# Reading a nanobody interface on a recombinase

The target is a recombinase family protein from Lactobacillales, possibly a single domain of it.

Target sequence: MGRLKKQQANNLEKLDKVKIGYARVSSLDDRQKLGFEVQKEALKSCNIIFSEKQSGDNDNRPELAKAIVLAKQLSLSGKSVTLQIYKLDRLTRKMLTLANIIDELNQHNIKLISLQENIETDSLTGRLLCLVLGYVAEIELDNIRTRTKDGLRKIVRNLAISVFY

Starting nanobody: EVQLVESGGGLVQPGGSLRLSCAASGYTISSSQMGWYRQAPGKGREFVAAIATDGSTNYADSVKGRFTISRDNSKNTVYLQMNSLRAEDTAVYYCAAFRPGSDDERYWGQGTQVTVSS

Both chains are numbered sequentially, without an antibody numbering scheme. All structures here are models, and their effects on binding are computed rather than measured.

The nanobody starts against two stretches of the target, S75–S80 and Q107–K111. Its CDR1 residue Q33 bridges them, hydrogen bonding to S75 and N109. Framework F47 rests on target S77 and G78, while CDR2 covers L76, Q107 and H108. In CDR3, D103 and D104 form salt bridges with target K111 and K17, respectively.

Each trial modifies the parent, meaning the best design so far. Substitutions always refer to the nanobody.

## G101T and R106F

Should this variant bind worse than the parent?

Result: Yes, it is predicted to bind worse.

In the parent's CDR3, G101 hydrogen bonds through its backbone to target D122, and R106 grazes G78 and K79. The variant cannot be placed reliably, so its contacts are unknown. Threonine may restrict the loop, or phenylalanine may suit the polar surroundings poorly. The parent stays.

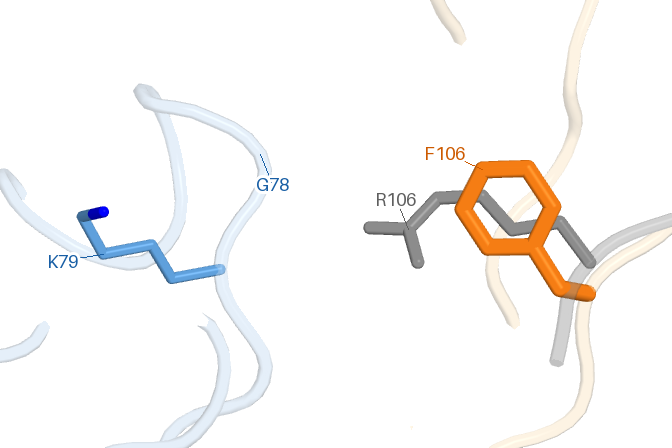
R106F laid onto the parent's pose near G78 and K79, with the old side chain gray, the new one orange and target residues blue. Each close-up shows one of several predicted models, with close polar atoms joined by dashes; the text counts only contacts that most of the models share.

## Q33K and S102T

Keep or toss this pair?

Result: Keep; predicted binding improves.

K33 preserves glutamine's hydrogen bonds to target S75 and packs against N109 in place of a backbone bond. Lysine's positive tip may suit the backbone oxygen of S75. In CDR3, T102 brushes target D122, where serine had no lasting contact. The pose also shifts and the D103 salt bridge to target K111 disappears, so the gain has no clear single source. Both substitutions carry forward.

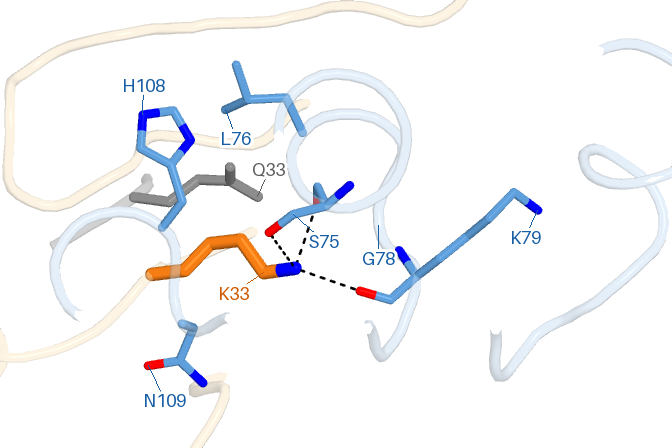
Q33K beside target S75, K79 and N109.

## T53I and T102V

Do these substitutions weaken or strengthen binding?

Result: They strengthen it, by prediction.

Both replace a hydroxyl-bearing side chain with a hydrophobic one. In CDR2, I53 gives up threonine's side-chain hydrogen bond to target Q107 but keeps the packing and the backbone-to-backbone bond. Neighboring D54 gains a backbone bond to Q107, while V102 still only skims D122. The hydroxyls appear dispensable, and both substitutions join the parent.

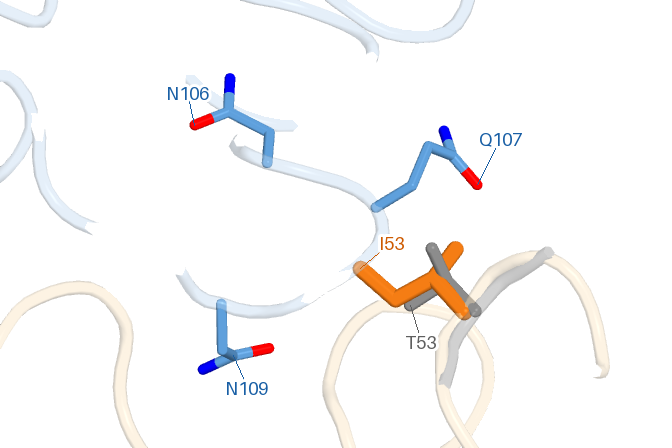
T53I beside target N106, Q107 and N109.

## A50V and P100R

Would we expect this variant to fall behind the parent?

Result: No, it is expected to bind better.

V50 in CDR2 offers more hydrophobic surface than alanine to the same partner, target L76. In CDR3, R100 lies against target S162, whereas proline lay against Y165. Nanobody R106 gains hydrogen bonds to S80 and the D16 backbone, although N58 loses its bond to S77. Removing proline may let CDR3 settle differently. Both substitutions are retained.

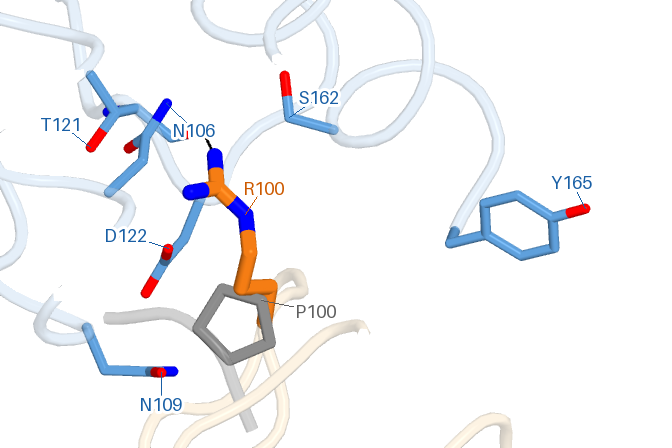
P100R with target D122, S162 and Y165.

## A52L and F98W

For binding, is this pair a keep or a toss?

Result: Toss; predicted binding worsens sharply.

L52 in CDR2 reaches target L76 as well as H108. In CDR3, W98 stays on G78 and hydrogen bonds to S80, but loses phenylalanine's contacts with N109. Nanobody S56 leaves L76, and R106 loses its bonds to S80 and the D16 backbone. The added bulk may displace useful neighbors.

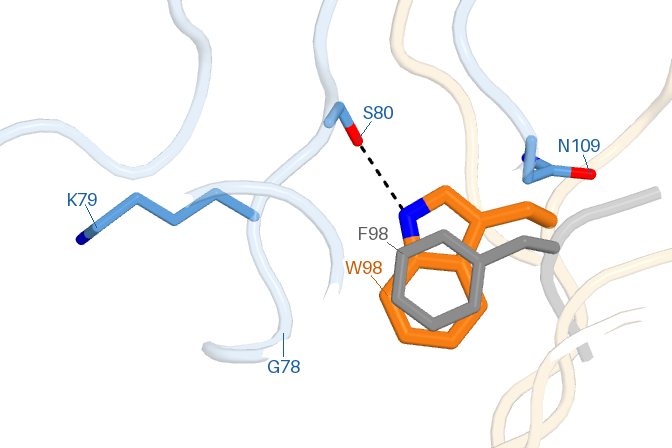
F98W among target G78, K79, S80 and N109.

## D54Q and E105D

Is binding weakened or strengthened here?

Result: Greatly weakened, in the model.

Q54 trades aspartate's contacts with target Q107 for a hydrogen bond to H108. In CDR3, D105 touches K17 and bonds to S80, where glutamate had no stable partner, but its negative charge nears target D16 and may be repelled. I53 loses its backbone bond to Q107, R106 its bond to the D16 backbone, and S56 its contact with L76. The parent stands.

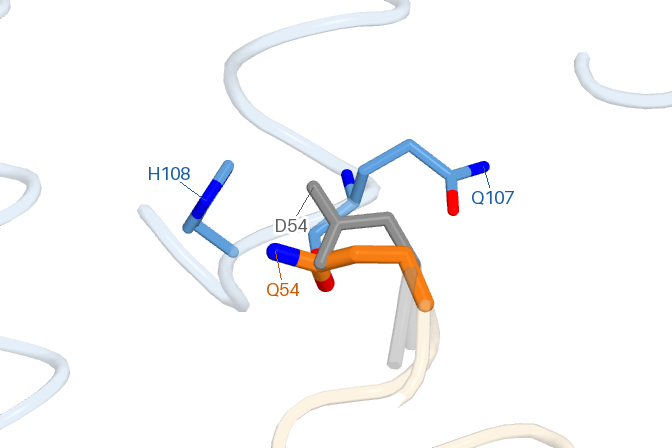
D54Q beside target Q107 and H108.

## V50I and D54Q

Should this combination bind less well than the parent?

Result: Yes, far less well, by prediction.

No dependable pose emerges. Isoleucine could crowd target L76, and the longer glutamine could disturb CDR2 at Q107. D54Q has now featured in two large setbacks, though never alone. Neither substitution is kept.

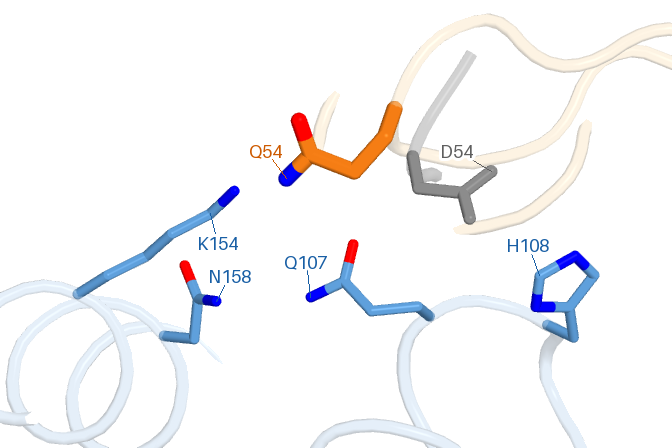
D54Q laid onto the parent's pose near target Q107 and H108.

## K33A and D54S

Do we keep or toss these substitutions?

Result: Toss; computed binding is much worse.

In the parent, K33 now bonds to target S75, the K79 backbone and N109. Alanine cannot match that reach, and serine removes the charge beside Q107. Either could matter, but the variant's placement is too uncertain to tell.

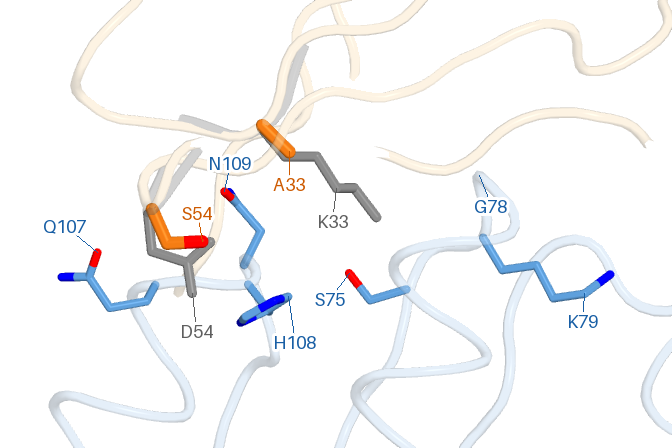
K33A and D54S laid onto the parent's pose near target S75, K79, Q107 and N109.

## K33P and R100L

Does this pair loosen or tighten binding?

Result: It is predicted to loosen it considerably.

Again the pose is unresolved. Proline lacks both lysine's charged tip and a backbone NH, so it probably cannot reproduce the bonds to target S75 and N109. Leucine removes the long, charged side chain resting on S162. Both are discarded.

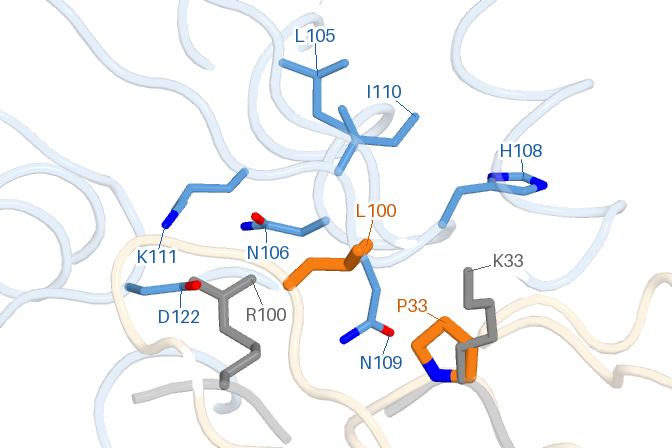
R100L and K33P laid onto the parent's pose near target N106, N109 and D122.

## I53G and R100L

Is this variant likely to bind worse than the parent?

Result: Yes, it is predicted to be far worse.

G53 keeps the backbone bond to target Q107 but has no side chain to pack with, and D54's packing moves from Q107 to H108. L100 leaves S162 and only grazes N106 and N109. K33 loses its backbone bond to N109, and R106 its bond to the D16 backbone. Backbone pairing at position 53 seems insufficient by itself. The parent is unchanged.

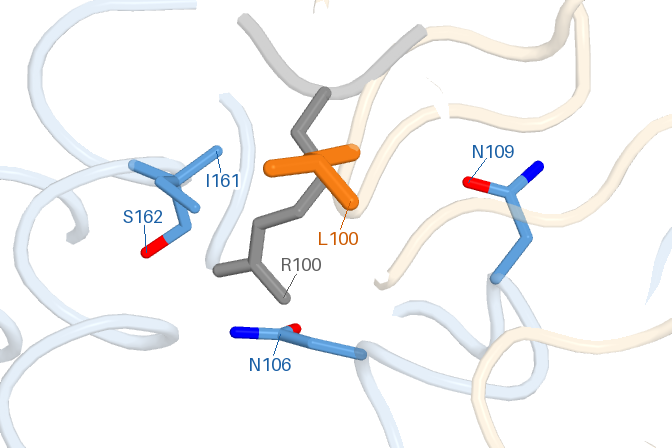
R100L near target N106, N109 and S162, with the old binder laid onto the new pose.

## K33Q and G101N

Keep or toss, as far as binding goes?

Result: Toss; modelled binding drops steeply.

Restoring glutamine preserves the bonds to target S75 but loses those to K79 and N109. N101, like glycine, merely brushes D122 and R127. F98 loses its backbone bond to N109, and R106 its bonds to S80 and the D16 backbone. Lysine's reach, glycine's flexibility or both may support this network.

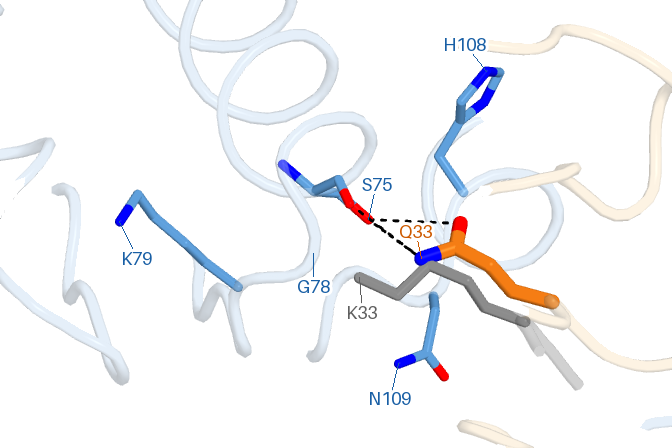
K33Q beside target S75, K79 and N109.

## D54T and R100P

Do these changes weaken or strengthen the interaction?

Result: They weaken it greatly, by prediction.

Threonine puts a branched, neutral side chain by target Q107, and proline returns in place of the arginine on S162. Either might reshape its loop, but no trustworthy pose is available to check. The parent remains.

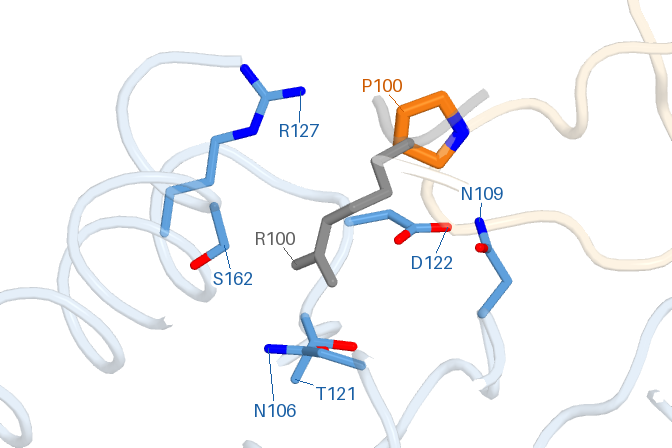
R100P laid onto the parent's pose near target N109, D122 and S162.

## F98Y and R100K

Should we expect poorer binding than the parent's?

Result: Yes, predicted binding is worse.

Both changes are conservative. Y98 keeps the packing on target G78 and the backbone bond to N109, adding a bond to the G78 backbone, but no longer packs on N109. K100 moves from S162 to D122, and R106 loses its bond to the D16 backbone. Preserving ring and charge is apparently not enough, so neither is adopted.

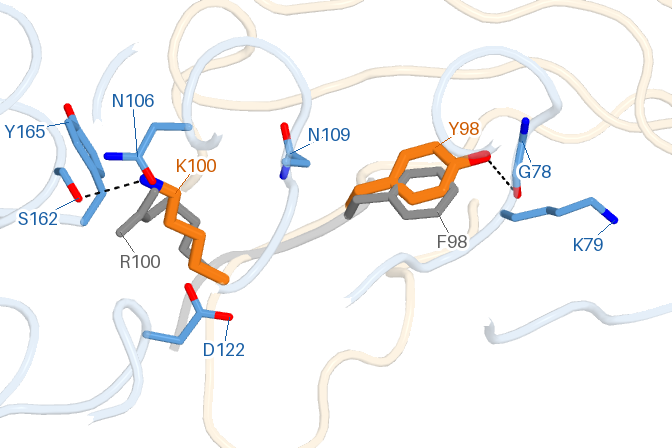
R100K and F98Y with target G78, N109, D122 and S162.

## N58Y and R100P

Is this variant one to keep or toss?

Result: Toss; expected binding is far worse.

In the parent's CDR2, N58 lies against target L76 and hydrogen bonds to its backbone. Tyrosine may be too large to do the same, while proline again removes the arginine at S162. Without a credible pose, these remain guesses.

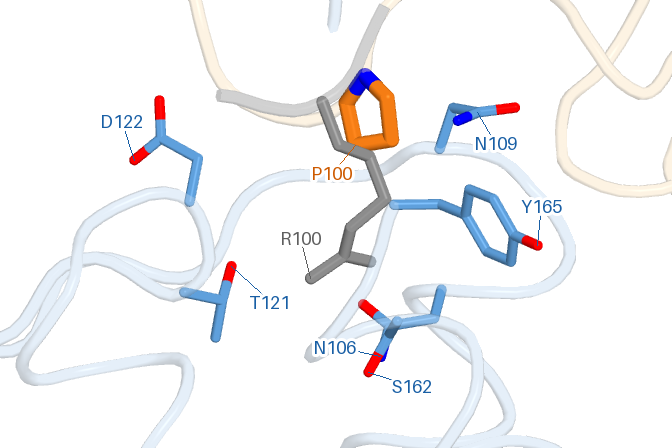
R100P near target D122, S162 and Y165.

## R100N and E105L

Does binding get weaker or stronger?

Result: Much weaker, in the model.

The shorter N100 leaves target S162 and just skims N109. L105, like glutamate, finds no lasting partner. R106 loses its bonds to S80 and the D16 backbone, suggesting an indirect effect on CDR3. Neither substitution carries forward.

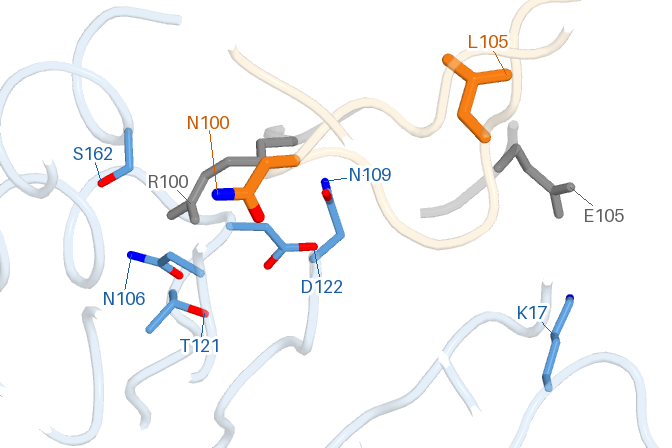
R100N and E105L with target K17, N109 and S162.

## The best design and what the target wants

The best design carries Q33K, A50V, T53I, P100R and S102V. It is predicted to bind far better than the start, with moderate confidence in its interface.

Final sequence: EVQLVESGGGLVQPGGSLRLSCAASGYTISSSKMGWYRQAPGKGREFVAVIAIDGSTNYADSVKGRFTISRDNSKNTVYLQMNSLRAEDTAVYYCAAFRRGVDDERYWGQGTQVTVSS

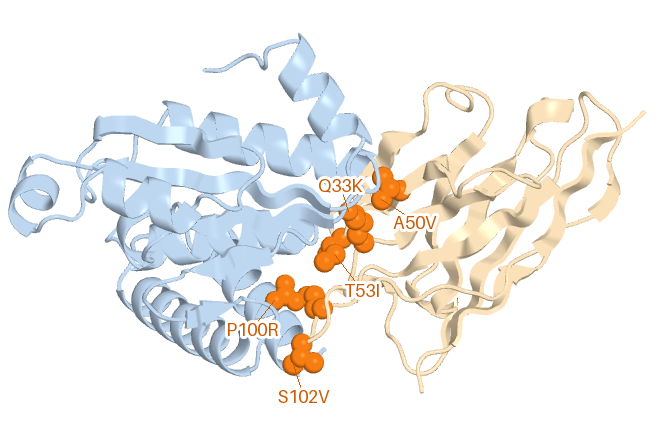
The final complex, with the target pale blue, the binder pale orange and side chains that differ from the start as orange spheres.

Because substitutions came in pairs, individual preferences are inferences. At nanobody position 33, the predictions favor lysine, linking target S75, K79 and N109. Around L76 and H108, they favor compact residues: V50, A52 and N58. At Q107, they favor hydrophobic I53 beside acidic D54, both bonding through their backbones. Aromatic F47 and F98 cover the G78 region.

In CDR3, the predictions favor arginine at 100 against target S162, flexible glycine at 101, and acidic D104, now paired with K111. They also favor arginine at 106, which bonds to S80 and forms a salt bridge with D16. Its bond to the D16 backbone disappears in every later variant with a usable pose.

The predictions argue against extra bulk at 52, 58 and 98, replacing K33, D54 or R100, and placing negative charge near target D16. New contacts seem to help little when they disrupt this network.